# Mutating a minibinder against a Rickettsia transposase

The target is a transposase, or possibly one domain of it, from the Rickettsia endosymbiont of Urophora cardui.

Target sequence: MQVINRVKSDENKYSKGSKQIIKIVKQIPQKALNITVGDAGYSALSFIHPLHNEANTVTITRQIIVASHGEFNPTGINRSIYKIYTEKQKTRGRKRFYGAKISCSSSDNLLIPDTEETVVKATKNGNISISISLFKNYLIKGKKQHIMSDKPLNFIQVKVLDASGNGKYNRDLWLCVSGQQKDKISGKEVYEYYRQRFDIEHFFKFGKSKLLMDKFQTNDPNN

Starting binder: MKESRIAQIIIKDGKKIKGLIRVIEEEGEEPRIFVDLLSPSGRLASAESRDAEEIVEAIRKFVDE

Computed backbone of the complex, before any changes:
């Protein structure tokens, strides 16, 4: 019996970390751009939506995007992506915000990227090809406490192919870019921030305190 | 492989990276928070805590410099 902890550890881990990040972000100077990066454990609207209120913040989160044919993900939050509704509004009634639902595997609307970048990386087993597609200004469905109909999002689809042209992963990597500053970073930068969320040495050039920096360097590459 | 989860906060001023905050969540423990801030004068300040309020205080002191 755990006397100290009465809530499931997985729920506490996500909830506690998300709440701490939101507290910290609110204290970052408004002149600075804050880029917050999280894996699928930080994909919830309770994380994304409050961070949109921080005008200096861009949030990059991994999202599980459901294909149109009922793909099931028992361990994560499944997302569908929608176009913004652009046709004339009716003169009466509620405004419509959501357009066509996007599907990658059906004859429905096709996603056309706003930009597409390819990076070829040499490895011991030959070259890999990393395709980074950026999709600007799409929507996800919200909930009553986290309305998303007025918060356009950018999405990054990343496909990694090995030397034989085979996919290296079971699914494409989907990243959501949220916040009022979402357009300040490119699709390639989004992928780079996400890929190196444990190690940012490629982006920093500054000195270190002997004791404290050695600690951070040791922790960064192992995750 | 469900060892730890890491979130990052990267603080930029223009194109320069001025700070890195890392939140590491280990199974069964409170999140650990690591902060590395670079002042306008180029001084590096670092901290570690499991308490976001201590991290907030460190950021606040850094801003007031």
């Amino acid at each position: 019996m755990q006397v100290i902890n009465r809530v499931k550890s997985d729920e506490n881990k996500y909830s506690k970390g998300s709440k701490q990040i939101i507290k910290i972000v609110k204290q970052i100077p408004q002149k600075a751009l804050n880029i917050t990066v999280g894996d699928a454990g930080y994909s919830a609207l309770s994380f994304i939506h409050p961070l949109h209120n921080e005008a200096n913040t861009v949030t990059i989160t991994r999202q599980i995007i459901v294909a149109s044919h009922g793909e099931f993900n028992p361990t994560g939050i499944n997302r569908s992506i929608y176009k913004i509704y652009t046709e004339k509004q009716k003169t009466r009634g509620r405004k419509r915000f959501y357009g066509a639902k996007i599907s990658c595997s059906s004859s429905d609307n096709l996603l056309i990227p706003d930009t597409e970048e390819t990076v070829v990386k040499a490895t011991k087993n030959g070259n890999i090809s990393i395709s980074i597609s950026l999709f600007k200004n799409y929507l996800i469905k919200g909930k009553k406490q986290h309305i998303m109909s007025d918060k356009p999002l950018n999405f990054i689809q990343v496909k990694v192919l090995d030397a034989s042209g085979n996919g290296k992963y079971n699914r494409d990597l989907w990243l959501c870019v949220s916040g009022q500053q979402k357009d300040k970073i490119s699709g390639k930068e989004v992928y780079e921030y996400y890929r190196q969320r444990f190690d940012i040495e490629h982006f920093f050039k500054f000195g270190k305190s002997k004791l404290l920096m050695d600690k951070f360097q040791t922790n960064d590459p192992n995750n | 492989m469900k060892e730890s989860r890491i979130a990052q906060i990267i603080i930029k001023d223009g194109k320069k990276i001025k700070g890195l905050i890392r939140v590491i969540e280990e199974e069964g423990e409170e999140p650990r928070i690591f902060v590395d801030l670079l002042s306008p004068s180029g001084r590096l300040a670092s901290a570690e805590s499991r308490d976001a309020e201590e991290i907030v205080e460190a950021i606040r002191k850094f801003v007031d410099e």

Every structure and binding outcome here was computed, and none was measured in an experiment.

## E25->M and R60->E

The starting design served as the first lead. Its E25, on strand 2, hydrogen-bonded to the target's Y42 and the backbone of G17, while its helix residue R60 only grazed target Q27. This mutant was expected to reduce affinity and was dropped.

The binder shifted, with M25 resting against target K13, Y14 and Y42. Methionine cannot replace glutamate's hydrogen bonds, a plausible cost, though the charge reversal at position 60 may have contributed.

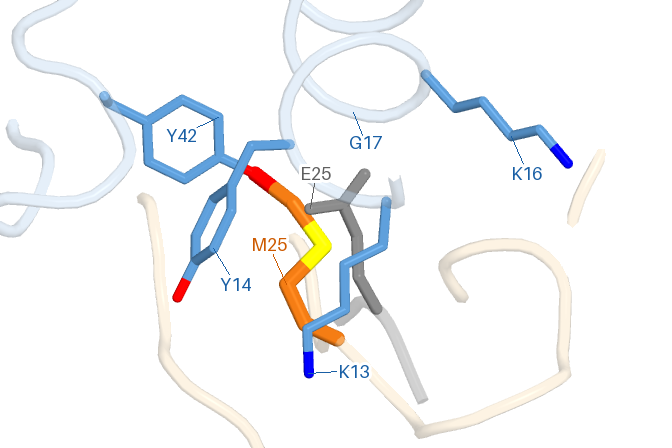
E25->M near target K13, Y14, G17 and Y42, with the old side chain gray, the new one orange and target residues blue. Only one of the repeated predictions is pictured each time, with dashes for its possible hydrogen bonds; the description keeps to bonds found in a majority of the models.

## V23->I and D36->T

On the binder's second and third strands, V23 touched target I21 and D36 lay against target F206. Predicted affinity stayed about the same, so the current lead stood.

I23 kept the I21 contact, as suits a similar hydrophobic side chain, and T36 reached both F203 and F206. The binder's I21 lost target I24 as the pose moved, so gains and losses may have balanced.

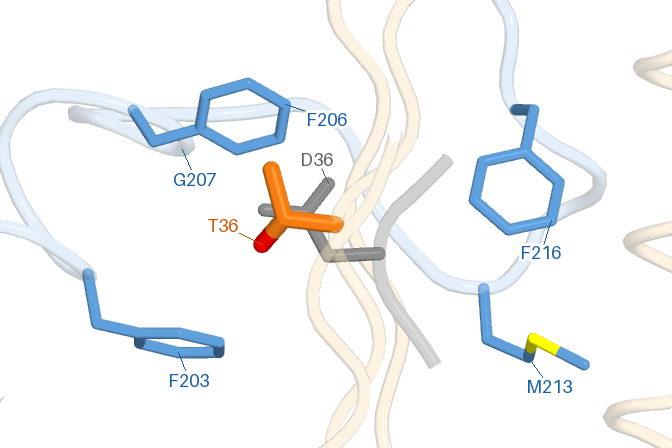
D36->T with target F203, F206 and nearby residues.

## A7->Y and S46->E

The binder's small A7, on strand 1, sat against target Y42. S46, on strand 4, skimmed target L212, M213 and F216. Together the mutations were expected to reduce affinity, and neither was kept.

Y7 met target I21, G38 and F47 in place of Y42, and E46 only brushed K208. The large ring may have forced the binder to reseat, although the new charge could also be responsible.

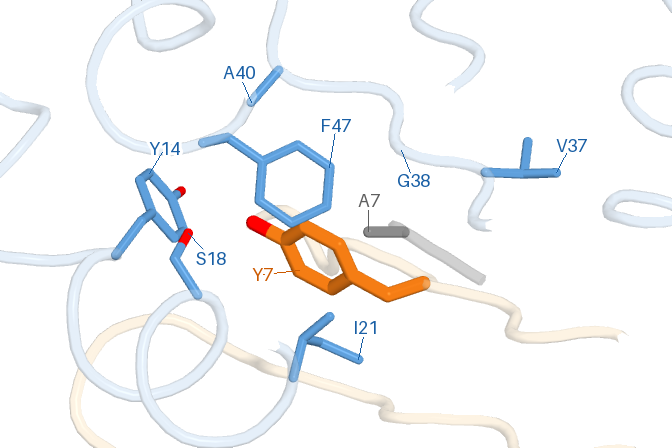
A7->Y among target residues including I21, G38 and F47.

## S46->N and E53->D

This mutant changed the lightly engaged S46 along with the binder's helix residue E53, which formed a salt bridge with target K23. It was expected to leave affinity essentially unchanged and was not adopted.

N46 made no lasting contact, while D53 held the bridge. The shorter side chain apparently still brought its negative charge close enough to the lysine.

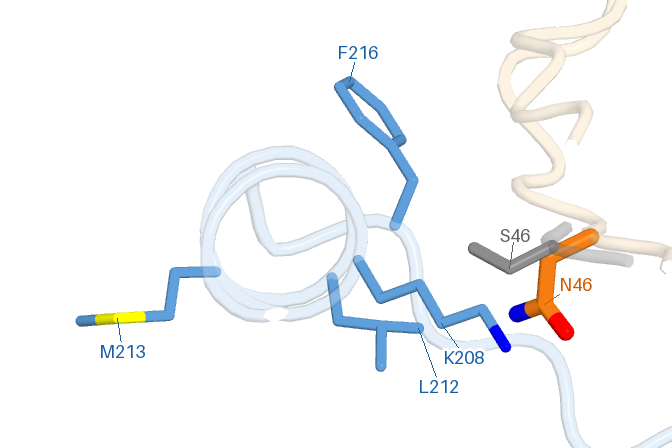
S46->N beside target K208, L212, M213 and F216.

## E48->A and V56->F

Binder E48, on strand 4, had no stable partner, whereas V56 in the helix leaned on target I24 and Q27. No real change in affinity was predicted, and the current lead remained.

A48 stayed disengaged, and F56 touched K23 and Q27 but not I24. This site seemed able to accommodate a ring without rewarding it.

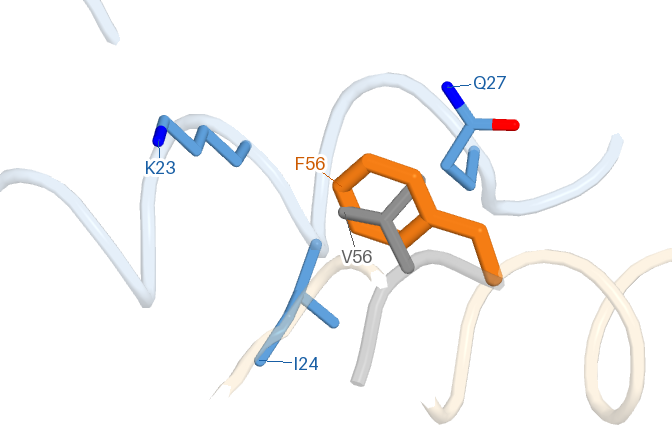
V56->F with target K23, I24 and Q27.

## I6->M and I17->S

The binder's I6, on strand 1, contacted target F198, while I17, on strand 2, touched nothing consistently. Expected affinity was similar after both mutations, which were set aside.

M6 made only glancing contacts, and S17 met target F203. Binder K12 also lost its hydrogen bond to target Y193, suggesting that this bond was dispensable or that new contacts offset it.

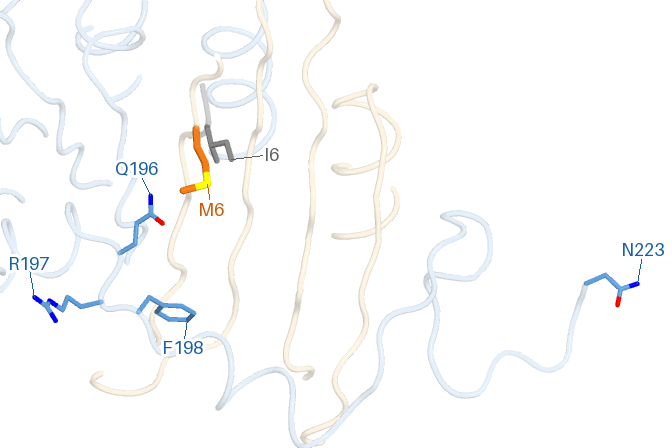
I6->M near target Q196, R197 and F198.

## I10->V and V56->S

Binder I10, on strand 1, hydrogen-bonded backbone to backbone with target I35 and rested its side chain on Y193. It was shortened, and V56, beside target I24 and Q27, became polar. Affinity was expected to hold steady, so the current lead was retained.

V10 preserved both interactions, and S56 kept only Q27. Backbone pairing does not require a particular side chain, which probably helped valine substitute.

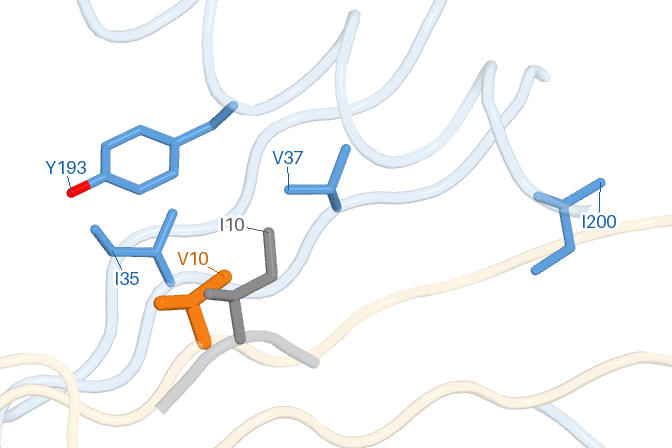
I10->V with target I35, V37, Y193 and I200.

## V23->F and V35->K

Binder V23 lay against target I21, and V35, on strand 3, was in faint contact with target F216. Replacing both was expected to reduce affinity, and the mutant was discarded.

F23 spread across target Q20, I21 and I24, while binder I21 and I33 both lost I24. K35 found no partner. The ring may have crowded out its neighbors, or lysine may have disturbed a position suited to a hydrophobic residue.

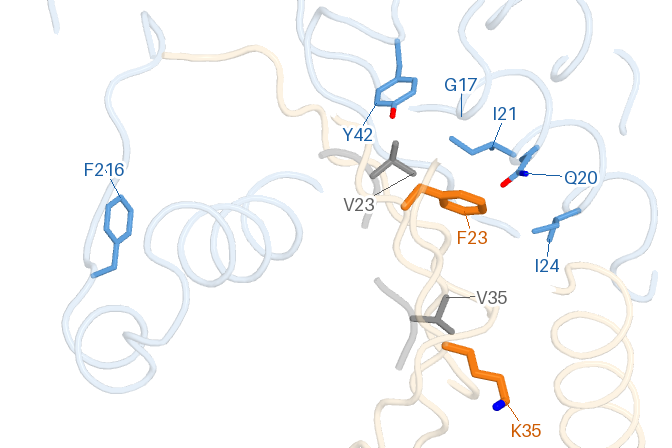
V23->F and V35->K with target residues including Q20, I21, I24 and F216.

## R5->I and I9->G

Both positions lay on the binder's first strand, R5 against target Y14 and I9 nestled among target I21, I24 and V25. This mutant was expected to reduce affinity sharply and was rejected.

I5 moved to target Q196, and G9 barely reached N34 and I35. Farther away, binder E25 lost its hydrogen bond to G17. Glycine leaves a hydrophobic patch uncovered and makes a strand more flexible, so it was the likelier cause, though it was never tested alone.

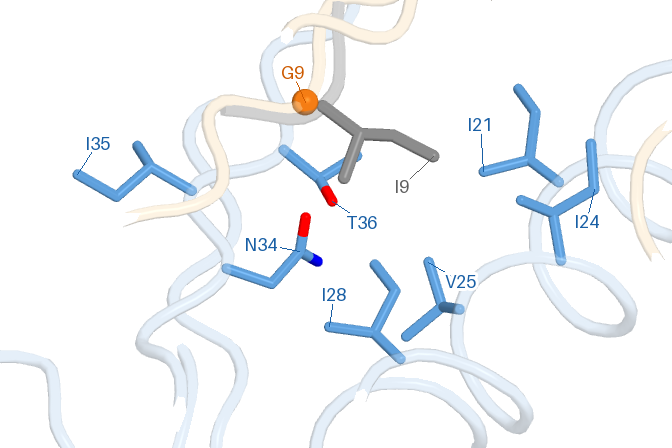
I9->G among target I21, I24, V25 and neighboring residues.

## R5->L and I10->A

Here the binder's R5, beside target Y14, changed together with I10, the partner of target I35 and Y193. Affinity was predicted to fall, so the current lead stayed.

L5 had no consistent contact. A10 retained the backbone pairing and still touched Y193, but binder I9 slipped off target I24. Alanine may have been too small, or the arginine may have mattered, since both mutants lacking it were predicted to bind more weakly.

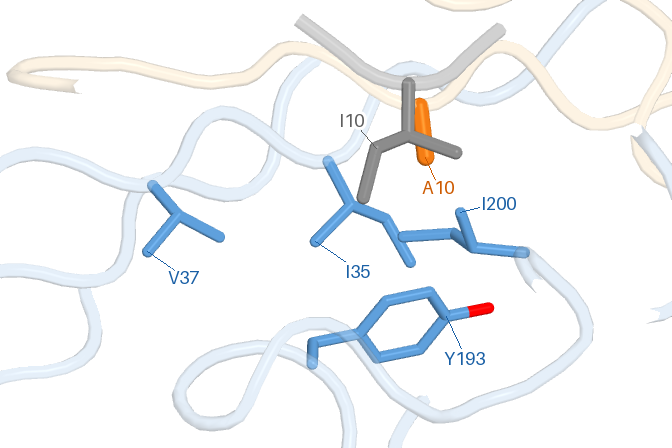
I10->A with target I35, V37, Y193 and I200.

## L38->F and E48->A

Neither L38, on the binder's third strand, nor E48, on its fourth, engaged the target steadily. The pair was expected to have little effect on affinity and was not carried forward.

F38 and A48 were just as detached, which probably explained the indifference despite a shift in pose.

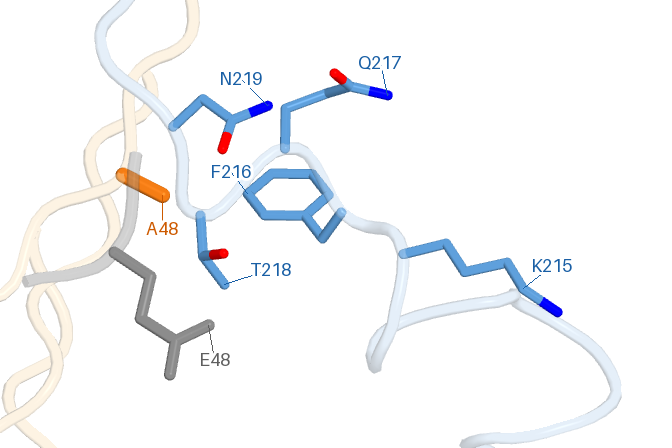
E48->A near the target stretch from K215 to N219.

## I10->F and E48->W

Aromatic residues replaced binder I10, which touched target I35 and Y193, and the unengaged E48. Modelled affinity came out about level with the current lead, which was kept.

F10 maintained the old interactions and added target V37, while W48 found nothing to hold. There seemed to be room at position 10, but filling it brought no evident benefit.

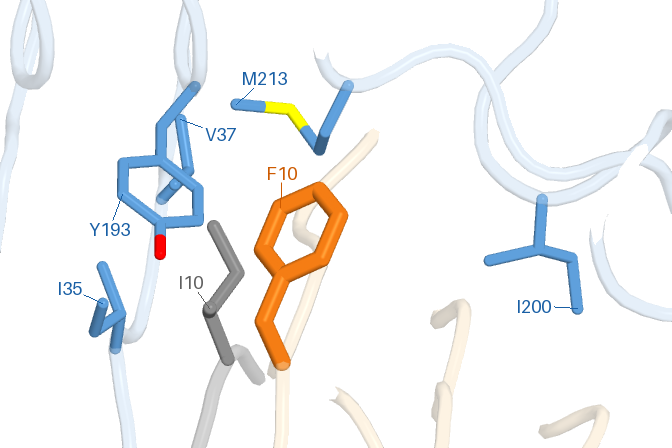
I10->F with target residues including I35, V37 and Y193.

## R22->L and E48->V

The binder's R22, on strand 2, only brushed target R197, F198 and D199, and E48 had no regular contact. This mutant was expected to neither enhance nor reduce affinity appreciably, and it was left behind.

L22 settled against target I200 and F204, chemically suitable partners for leucine, while V48 remained free. The contacts did not explain why this packing earned nothing.

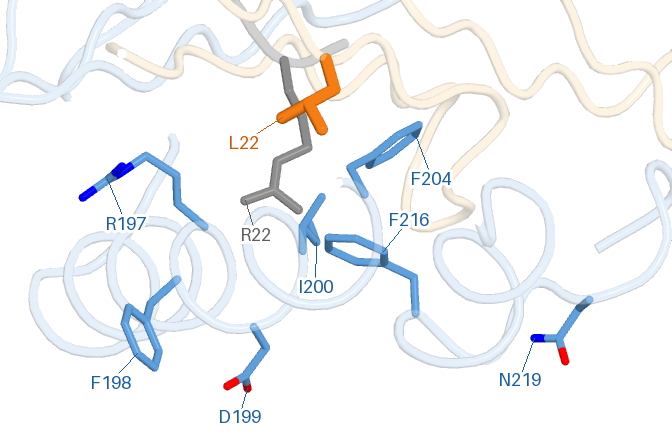
R22->L near target R197, F198, D199, I200 and F204.

## I10->T and A52->P

Binder I10, paired with target I35 and touching Y193, changed alongside the helix residue A52, which contacted target Q20, K23 and I24. Again the expected affinity hardly moved, and the current lead held.

T10 kept both partners, perhaps because threonine is branched like isoleucine and suits a strand. P52 retained Q20 and K23. Proline was probably tolerated because the position lay near the start of the helix.

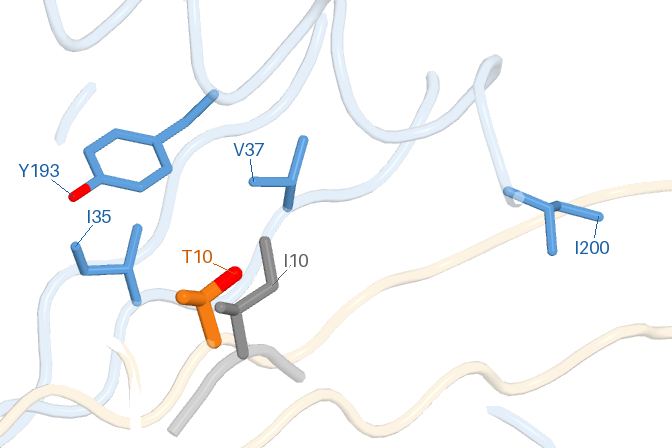
I10->T with target I35, V37, Y193 and I200.

## L38->F and V56->A

This mutant enlarged the binder's unengaged L38 and trimmed V56, the neighbor of target I24 and Q27. Comparable affinity was predicted, so neither mutation was retained.

F38 still had no partner, and A56 touched only Q27. With phenylalanine, serine and alanine all accepted in their respective mutants, the contact between position 56 and I24 appeared nonessential.

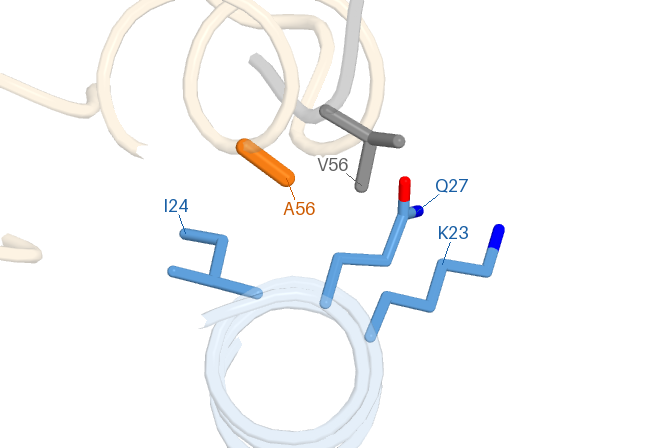
V56->A with target K23, I24 and Q27.

## E53->D and D64->N

Both mutations fell in the binder's helix, where E53 bridged to target K23 and D64 made no sustained contact. They were expected to enhance affinity, and this mutant became the current lead.

D53 kept the salt bridge, N64 stayed clear of the target, and binder L44 lost target F206. These contacts did not explain the gain. E53->D had made no predicted difference alongside S46->N, so removing the charge at position 64 may have helped, but neither mutation was isolated.

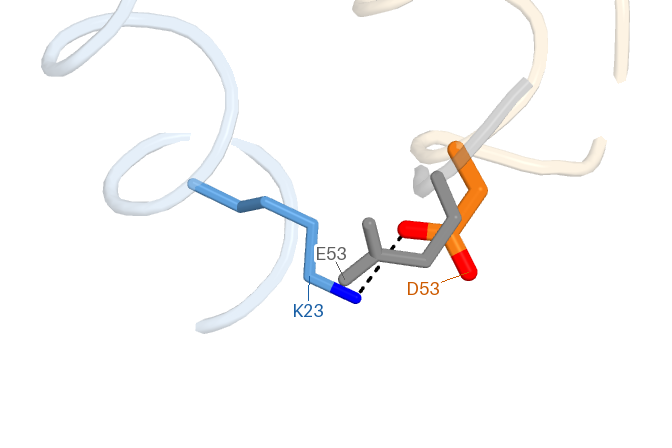
E53->D beside target K23.

## E30->S and P31->A

In a loop of the current lead, now carrying D53 and N64, E30 formed a salt bridge with target K16, and P31 lay against K16 and G17. Their replacement was expected to leave affinity much as it was, and the mutant was not taken up.

S30 only grazed K16, and A31 only grazed Q20. The loop's contacts apparently contributed little, perhaps because exposed salt bridges compete with water.

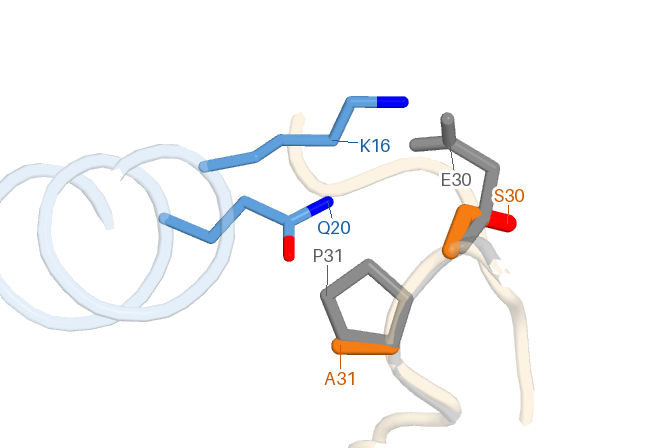
E30->S and P31->A near target K16 and Q20, with the old binder laid onto the new pose.

## D13->E and E27->Q

Binder D13, on strand 1, lightly touched target K31, while the loop residue E27 had no steady partner. This mutant was expected to enhance affinity and took over as the current lead.

E13 lay against target K31 and A32, and Q27 of the binder remained unengaged. Binder I9 also gained target N34 and I59 gained target Q27, while A52 lost I24. Glutamate's extra reach plausibly improved the fit, though removing the loop's charge may have contributed.

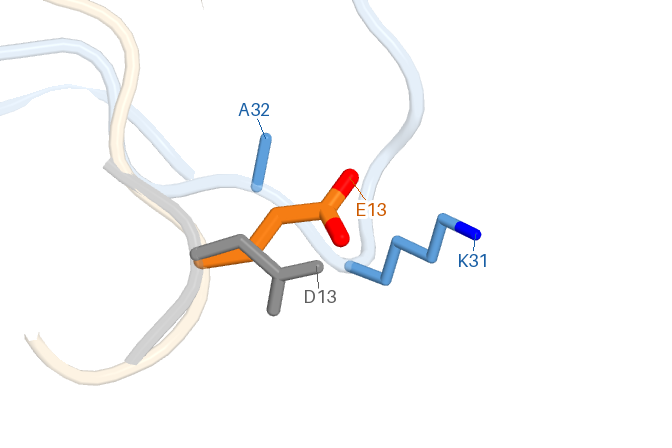
D13->E with target K31 and A32.

## The final design

The best design combined D13->E, E27->Q, E53->D and D64->N. Its interface was modelled with confidence, and it was expected to enhance affinity relative to the start.

Final binder: MKESRIAQIIIKEGKKIKGLIRVIEEQGEEPRIFVDLLSPSGRLASAESRDADEIVEAIRKFVNE

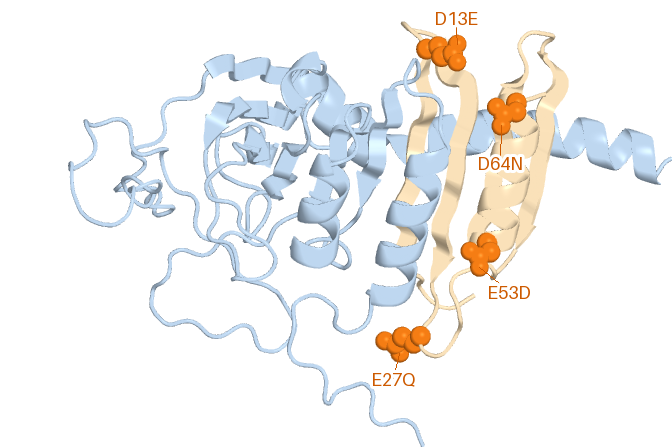
The final complex, with the target pale blue, the binder pale orange and the side chains that differ from the start as orange spheres.

## What this target wants from a binder

The predictions favored a binder strand running along the target's own, with the backbones of binder Q8, I10 and K12 bonded to target V37, I35 and L33. Hydrophobic side chains covered the neighboring surface: binder I9 on target I21 and V25, I11 on I28, V23 on I21, I33 and I55 on I24, and L20 on I200 and F204.

Within that core, the predictions favored a substantial hydrophobic residue at binder position 9, a small one at 7, and valine or isoleucine at 23. Position 10 accepted valine, threonine and phenylalanine, while 48 and 56 tolerated varied replacements. At the edges, the best design had glutamate at 13 beside target K31, aspartate at 53 bridging to K23, and neutral amides at 27 and 64.

The predictions argued most strongly against the mutant with glycine at binder position 9. They also disfavored mutants with rings at 7 or 23, alanine at 10, lysine at 35, glutamate at 46 or 60, or the loss of R5 or E25. Every mutation came in a pair, so each of these cautions remains an inference.